# Designing a minibinder against a DUF5675 domain-containing protein

Our target is a DUF5675 domain-containing protein.

Target sequence: MKLTLKTRANKETYTIGHLFVDGEYFCDTLEDTNRGLNDSMTTAEILKGKVKGRTAIPRGTYEVRLTMSPRFKRVMPLLMNVKGFEGVRIHSGNTPEDTEGCILVGLNKIKGQLVESRSTFDRLYRTMAAEVQRGKKVFIEIV

Starting binder: QEFDFNLVAKVKTKEEFFKLLQKNGFKVSKKDFNRIAKKELKDVKGEPSFEEWEKFFVPLWEHVEKQKQ

Predicted starting complex, target first:
């Protein structure tokens, strides 16, 4: 399974994207401020560009695995090997304040916010979990 | 050390799940595992689904975290 997050709007305090599952549009995304980070940079370069808790992760390709989240007390998607960041997940949330470096999913029907975030996340998670049950890997490419 | 739940995709039995947990550094006694499994999987018929393993894993994880206090 390949998720593709296409960055669509870079704002001062948040970033809007479109998420595709195997080439088909699935939902919208919300991230922290895009500060021009990418995975060709060293970790040191990324940390120099990072504002803690307010920075979108570097653009690049990451494997996604299902792991226990102490915060959400459930198994959740985790992006693996994100330079300069730890605990980066895909999850539900409505506002830029909910991101903290993670990727929120939903429908961007309100400026700087997502609606239907919980139901959108549950749909995405079920699709990812089904692929994992089939023994397939999940990757996210962020462009 | 987060347990990679993707590894559970091929698990068919409680015994396989327990061995997988031990192999991957998730420390729970066999006694506690069996007690929680009896409670949480009591209504499961046949081989637990991936979702049923997920639901079972949550209270198992909580038990292990409580032991660290």
């Amino acid at each position: 399974m390949k998720l593709t997050l296409k960055t669509r709007a870079n704002k001062e305090t948040y970033t809007i994207g479109h998420l595709f599952v195997d080439g088909e549009y699935f939902c919208d995304t919300l991230e922290d401020t895009n500060r021009g980070l990418n995975d060709s940079m060293t970790t040191a370069e990324i940390l120099k560009g990072k504002v803690k808790g307010r920075t979108a992760i570097p653009r690049g390709t990451y494997e996604v695995r299902l792991t226990m989240s102490p915060r959400f007390k459930r198994v959740m998607p985790l992006l693996m090997n994100v330079k300069g960041f730890e605990g980066v997940r895909i999850h539900s949330g409505n506002t830029p304040e909910d991101t903290e470096g993670c990727i929120l999913v939903g429908l961007n029907k309100i400026k700087g916010q997502l609606v239907e975030s919980r139901s959108t996340f549950d749909r995405l998670y079920r699709t990812m979990a089904a692929e994992v049950q089939r023994g397939k890997k999940v990757f996210i490419e962020i462009v | 050390q987060e347990f990679d739940f993707n590894l559970v995709a091929k698990v068919k039995t409680k015994e396989e799940f327990f061995k997988l947990l031990q192999k991957n550094g998730f420390k729970v006694s066999k006694k506690d595992f069996n007690r929680i499994a009896k409670k949480e999987l009591k209504d499961v018929k046949g081989e637990p689904s991936f979702e049923e393993w997920e639901k079972f894993f949550v209270p198992l994880w909580e038990h292990v975290e409580k032991q660290k206090q």

Every structure and binding outcome we discuss comes from computation, and none has been measured.

## The binder's first and fourth helices

We begin with N6T+F57D, and computed binding goes down sharply. In the starting binder, N6 of the first helix touches target R65 and V132 and hydrogen-bonds to the backbone of target L66, while F57 of the fourth helix rests against target M68. The variant cannot be placed reliably. Threonine may be too short for that bond, and aspartate puts a charge beside a greasy methionine, but either replacement could be responsible. The starting binder remains the parent, the design we build on and compare against.

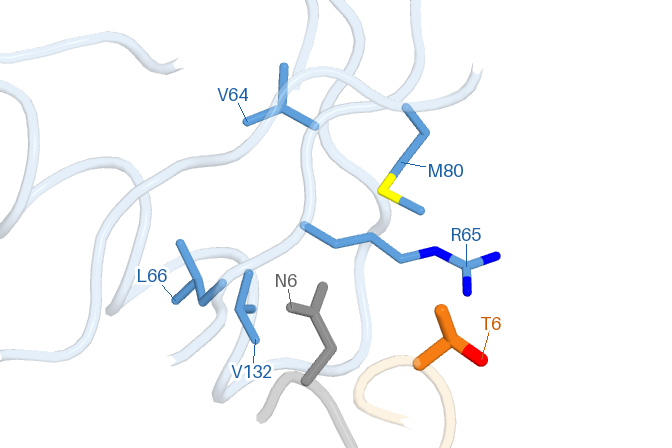
N6T is overlaid on the parent's pose near target R65, L66 and V132, with the old side chain gray, the new one orange and target residues blue. Throughout, dashed lines are the polar contacts of just the one model drawn; the description keeps to bonds found in a majority of the models.

With E51H, computed binding is essentially unchanged. Neither glutamate nor histidine makes a lasting target contact from this spot on the fourth helix. Elsewhere, binder E2 loses its hydrogen bond to target T67, at no apparent cost. We keep E51.

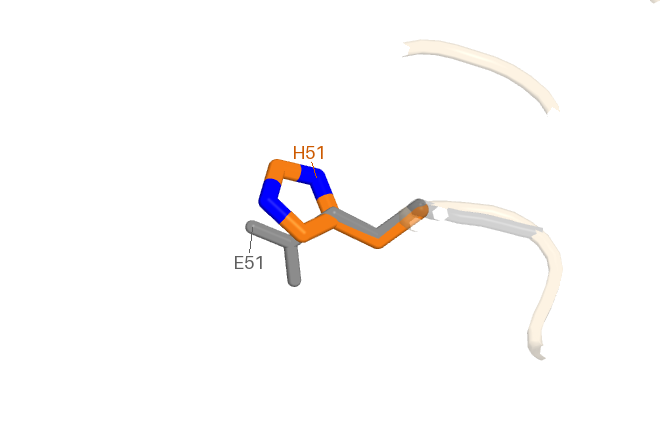
E51H is shown with no target residue close enough to draw.

Next comes F5M, and computed binding goes up. In the first helix, methionine keeps phenylalanine's backbone hydrogen bond with target L66 and its contact with target V75, though it no longer nestles against L66. In the preceding loop, binder F3 gains a backbone hydrogen bond with target M68, and binder E2 shifts its packing from target T67 to P70. A slimmer, more flexible side chain may let the two backbones settle together. This variant becomes the parent.

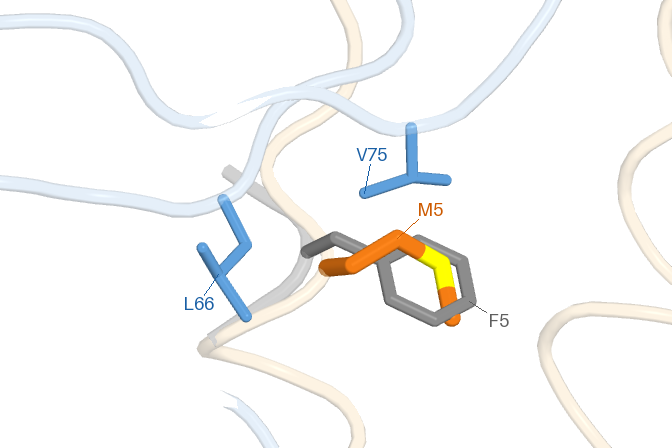
F5M appears beside target L66 and V75.

When we try W61Y, computed binding goes down a long way. Tyrosine still meets target M68 and P70 from the fourth helix, just as tryptophan does. The losses lie in the binder's loop: F3 gives up its backbone bond with target M68, and E2 loses its hydrogen bond to target T67 and its contact with P70. Binder M5 does gain target L66. Perhaps the larger ring helps support the loop, and W61 stays.

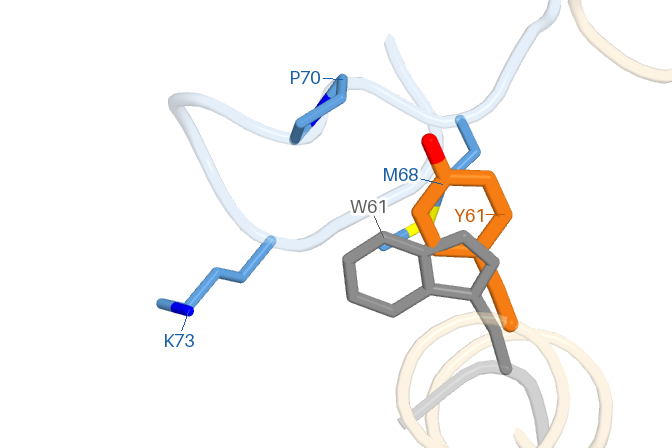
W61Y is drawn with target M68, P70 and K73.

For M5V+W61F, computed binding goes down steeply. The parent has M5 against target V75 and W61 against target M68 and P70, but the variant gives no dependable arrangement to compare. Valine is short, branched and less comfortable in a helix, and phenylalanine offers less surface than tryptophan. Either could matter, and neither is kept.

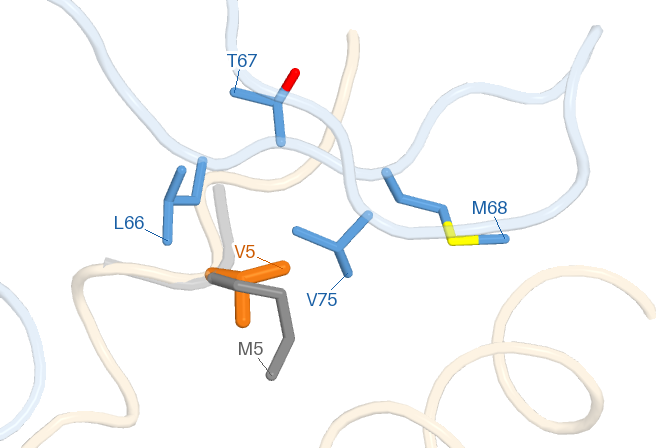
M5V is seen among target L66, T67, M68 and V75.

The pair A9L+E54V sends computed binding far down. Binder A9, in the first helix, only grazes target V132 and Q133, while binder E54, in the fourth, touches target V75 and Y125 and hydrogen-bonds to that tyrosine. Leucine might crowd its neighbours, and valine cannot make the hydrogen bond. With the variant's placement uncertain, these remain guesses, and the parent stands.

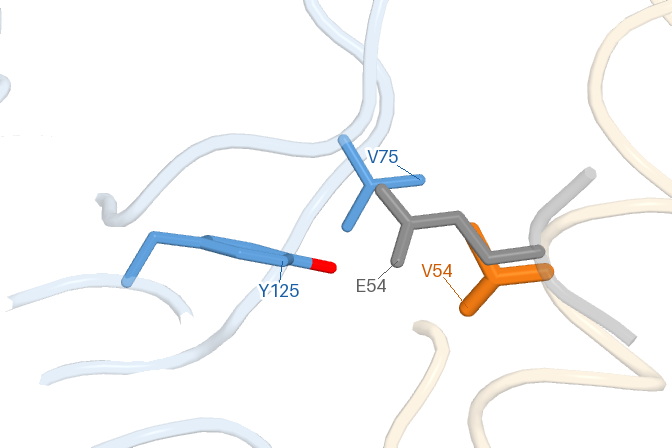
E54V is shown next to target V75 and Y125.

## The N-terminal loop and the surface around target M68

Now take E2G+G25N, for which computed binding goes up. Binder E2 has a salt bridge with target R89, a hydrogen bond to T67 and contacts with M68 and P70. Glycine trades all this for a backbone hydrogen bond with target M68, and binder Q1 now reaches target L78. Glycine's flexibility may let the loop lie along the target, which could be worth more than an exposed salt bridge. Binder position 25 has no stable contact before or after, though we cannot exclude a contribution from it. Both replacements enter the parent.

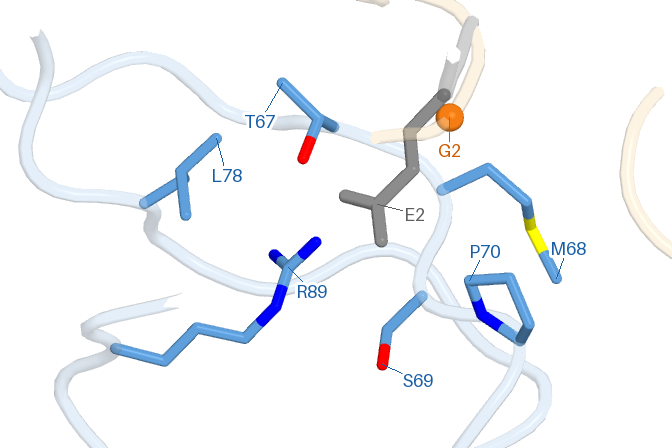
E2G is pictured with target T67, M68, P70, L78 and R89.

On this parent, W61Y takes computed binding down sharply. Tryptophan spans target M68, P70 and K73, whereas tyrosine reaches only M68. Binder G2 and F3 lose their backbone bonds with target M68, and binder F57 loses touch with it too. New contacts from binder M5 to target L66 and binder A9 to target Q133 apparently fail to compensate. We retain tryptophan.

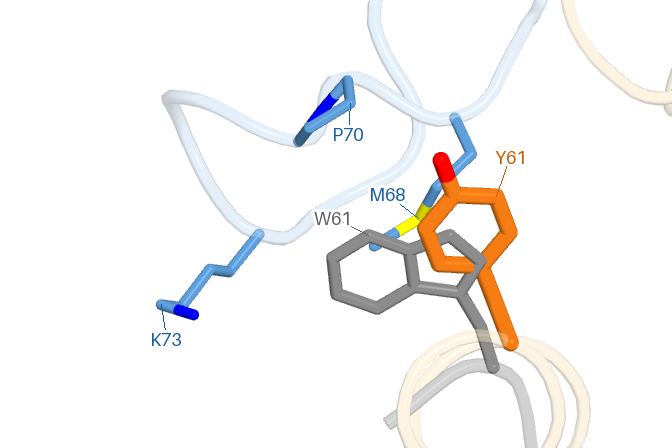
Target M68, P70 and K73 are drawn around W61Y.

With F57L, computed binding holds about level. Leucine lies against target M68 as phenylalanine does, and target L66 gains contact with binder M5 while losing it with binder F50. A smaller hydrophobic side chain seems adequate in this setting, but it brings no advantage, so F57 remains.

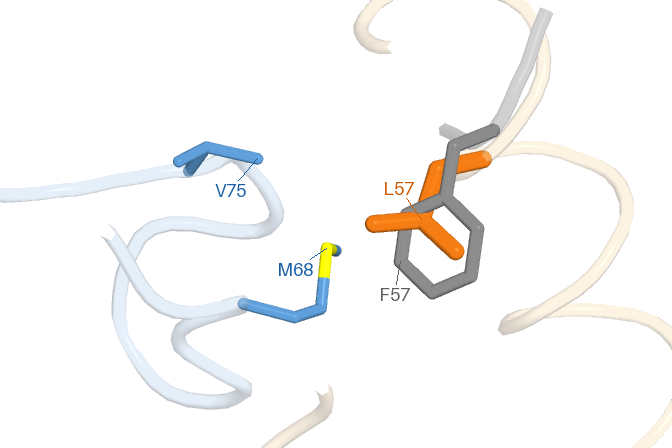
F57L appears with target M68 and V75.

## Along the fourth helix

The replacement H63F leaves computed binding much where it is. Neither ring steadily engages the target from this late position in the helix, so the extra hydrophobic surface presumably has no partner there. The parent keeps histidine.

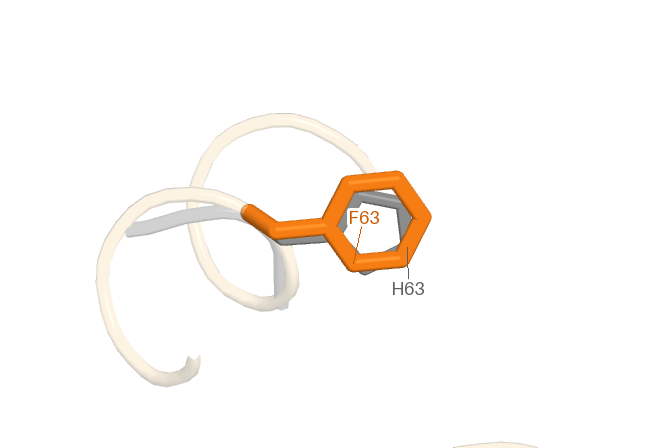
H63F is pictured without target residues, as none lies near enough.

With E54W, computed binding goes down heavily. The parent's glutamate lies against target V75 and Y125 and hydrogen-bonds to the latter, while the variant finds no convincing position on the target. Tryptophan may simply be too bulky for this spot, although we have no contacts to confirm that. We set it aside.

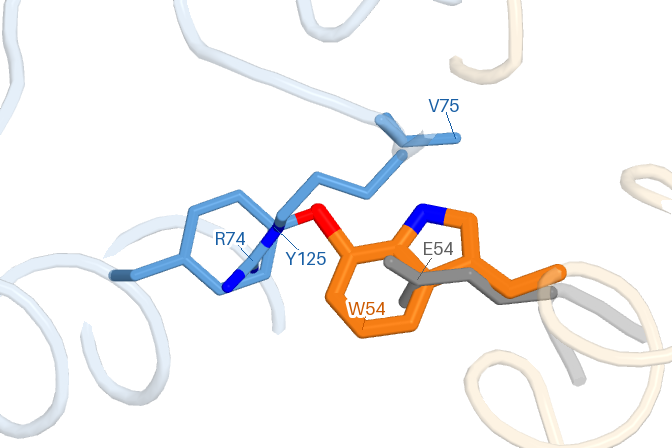
E54W is shown near target R74, V75 and Y125.

Then we try E54V+V58E, and computed binding goes up. Binder V54 keeps the contact with target V75 but lets go of Y125. One helical turn along, binder V58 only brushes target M68 and K73, whereas E58 lies against target M68, R74 and V75 and hydrogen-bonds to the V75 backbone. Binder A9 also gains target V132, and binder E51 gains target A129.

Glutamate plausibly suits position 58 because it is long enough to bring a hydrogen-bond acceptor to the target's backbone, in a positively charged neighbourhood. Still, the credit belongs to the pair, and both join the parent. Notice that the bond to target Y125 is dispensable here, so the earlier drop with A9L+E54V may reflect either the leucine or the absence of E58.

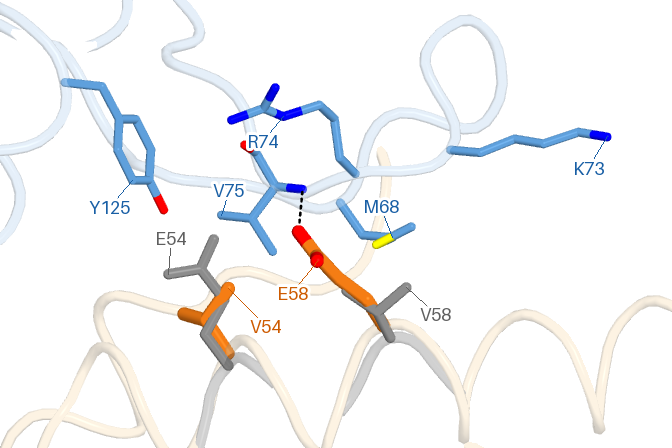
E54V+V58E is drawn with target M68, K73, R74, V75 and Y125.

After P59I, computed binding shows no real change. Neither residue makes a persistent target contact. Removing a proline can alter a helix's shape, which might explain why binder A9 and E51 lose their new contacts and binder F50 loses a backbone hydrogen bond to target Q133. Those losses seem to cost little, and we stay with P59.

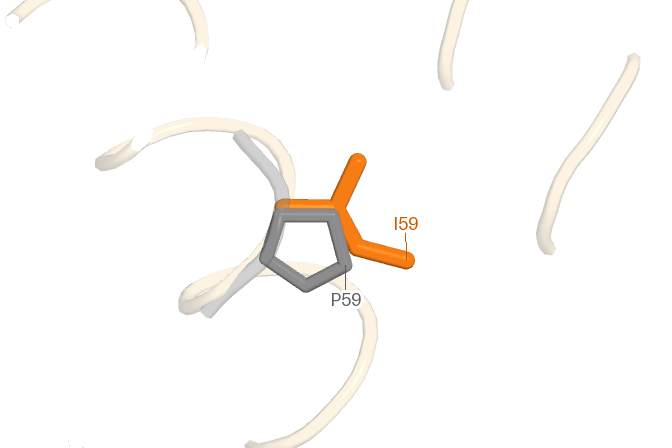
P59I is shown with no target residue in drawing range.

For V8A+W61Y, computed binding stays about the same. Binder position 8, in the first helix, has no regular target contact in either form. Tyrosine at 61 keeps target M68 but loses P70 and K73, while binder E62 picks up K73. Why is tyrosine tolerated now? The parent's V54 and E58 may steady the region, or V8A may help indirectly, and this variant cannot tell us which. Neither replacement is carried forward.

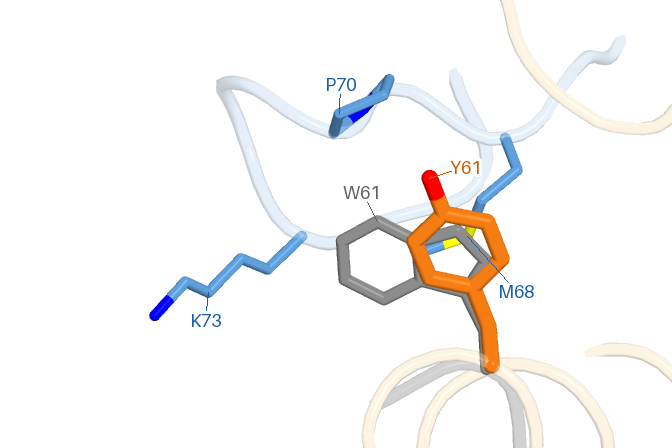
W61Y is seen alongside target M68, P70 and K73.

Combine F57L+W61Y, and computed binding goes down by a wide margin. Both new side chains still touch target M68, and tyrosine keeps target P70 while losing K73. Binder A9 and E51 lose their contacts, and binder F50 its backbone bond to target Q133, but those same losses are harmless with P59I. The contacts therefore explain little. Shrinking neighbouring rings together may leave target M68 too loosely covered. The parent is unchanged.

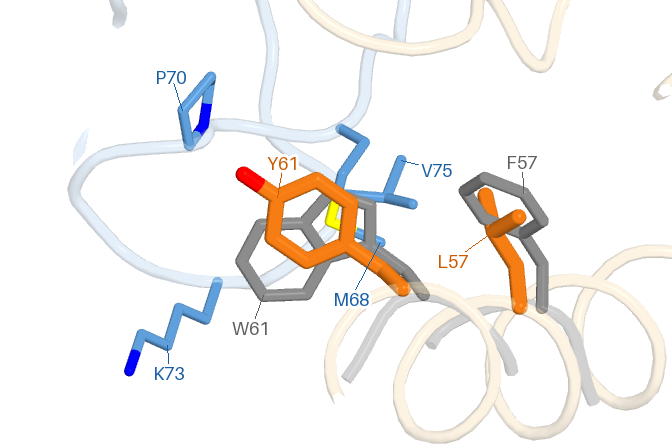
F57L+W61Y appears with target M68, P70, K73 and V75.

With K14P+E51A, computed binding hardly moves. Binder position 14, in the second helix, has no settled target contact as lysine or proline. At binder position 51, alanine exchanges glutamate's contact with target A129 for a faint one with Q133, and binder A9 slips off target V132. As with E51H, position 51 looks tolerant. We adopt neither replacement.

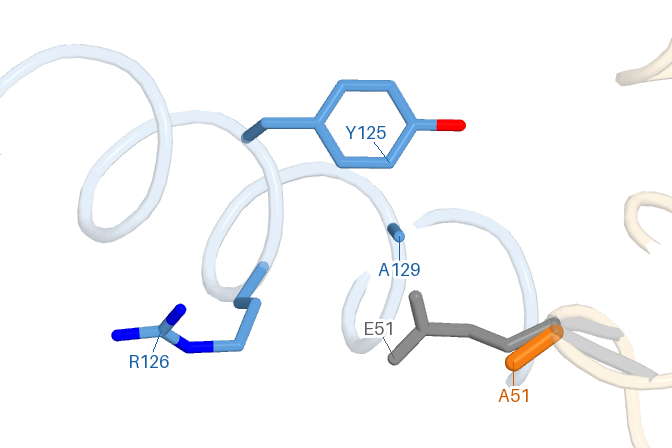
E51A is pictured near target Y125, R126 and A129.

## The target strand from R65 to M68

The variant D4L+A9G drives computed binding far down. In the binder's loop, D4 touches target R65 and T67 and forms a salt bridge with the arginine. Leucine cannot pair with that charge and meets target V75 instead. Glycine at binder position 9 loses target V132 and may loosen the first helix. Although binder M5 gains contacts with target R65, L66 and V132, the backbone bonds from binder G2, F3 and M5 to the strand all disappear. That lost pairing is a likely cause, but either replacement could trigger it, and both are dropped.

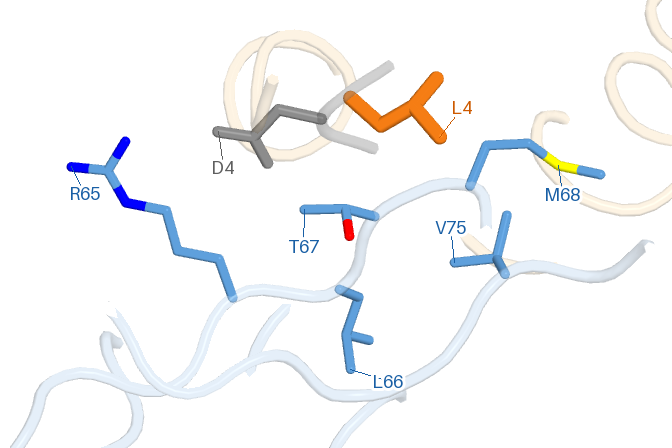
D4L is drawn among target R65, L66, T67, M68 and V75.

With F3K+W61F, computed binding goes down sharply. In the parent, F3 bonds through its backbone to target M68, and W61 covers target M68, P70 and K73. The variant yields no trustworthy complex. Lysine could in principle make the same backbone bond, so the trouble may be a less well supported loop, the smaller ring at 61, or both. We keep the parent.

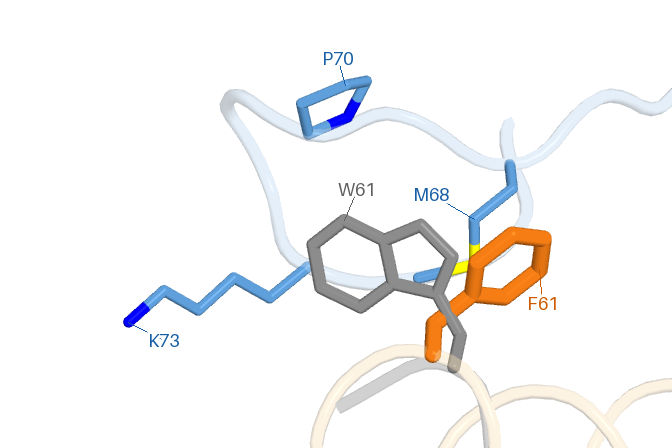
W61F is superimposed on the parent's pose beside target M68, P70 and K73.

We return to F57L alone, now on the parent carrying V54 and E58, and computed binding goes down. Leucine still touches target M68, and binder M5 gains target L66. However, binder E58 no longer nestles against target V75, and binder A9 and E51 lose target V132 and A129, respectively. Since this replacement is neutral on the earlier parent, the ring may matter here by helping to position E58. F57 stays.

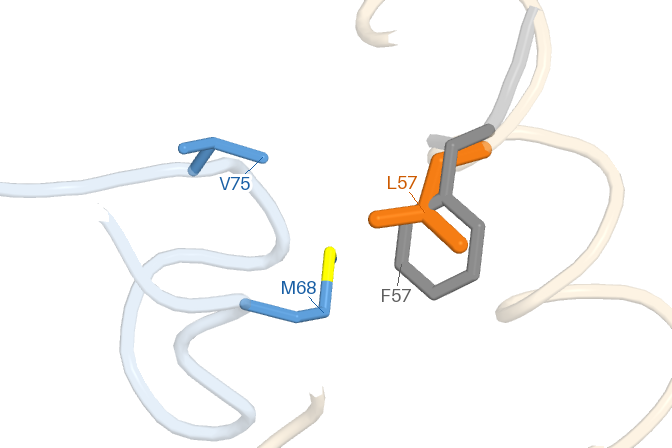
F57L is shown beside target M68 and V75.

## The whole interface

Our best design carries E2G+F5M+G25N+E54V+V58E. Its computed binding is far above that of the starting binder, and its interface is predicted with confidence.

Final binder: QGFDMNLVAKVKTKEEFFKLLQKNNFKVSKKDFNRIAKKELKDVKGEPSFEEWVKFFEPLWEHVEKQKQ

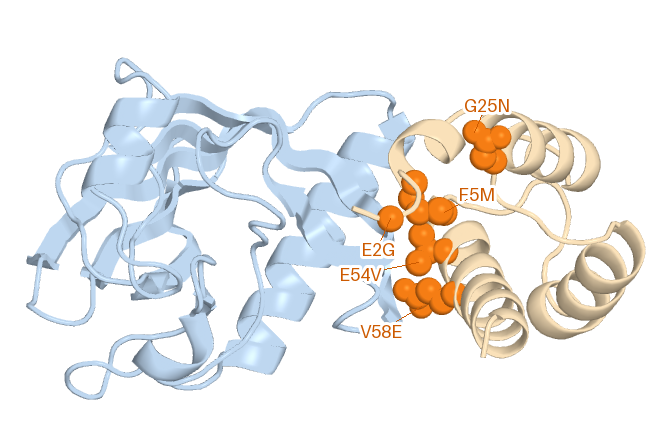
The whole final complex shows the target in pale blue and the binder in pale orange, with side chains that differ from the start as orange spheres.

So what does this target want from a binder? The predictions favor backbone pairing along its strand, with binder G2 and F3 bonded to target M68 and binder M5 to target L66. Flexible methionine is preferred to phenylalanine at position 5, and glycine suits position 2, though it is tested only alongside G25N. Binder D4 supplies a negative charge for target R65, and binder N6 an amide for the target L66 backbone.

On the fourth helix, the predictions favor large aromatic side chains, F57 and W61, around target M68. Binder F50, never varied, provides another ring against target L66, A129, V132 and Q133. A compact valine at 54 with glutamate at 58 suits the surface around target V75, combining hydrophobic contact with a hydrogen bond to the target's backbone. Replacements at binder positions 14, 51, 59 and 63 make little predicted difference.

The predictions argue against tryptophan's bulk at 54, against replacements that pull the loop off the strand, and against smaller side chains at 57 and 61, especially together. Each of those two positions tolerates a smaller residue in one setting and not in another, so keeping both large rings is the choice the predictions support most consistently.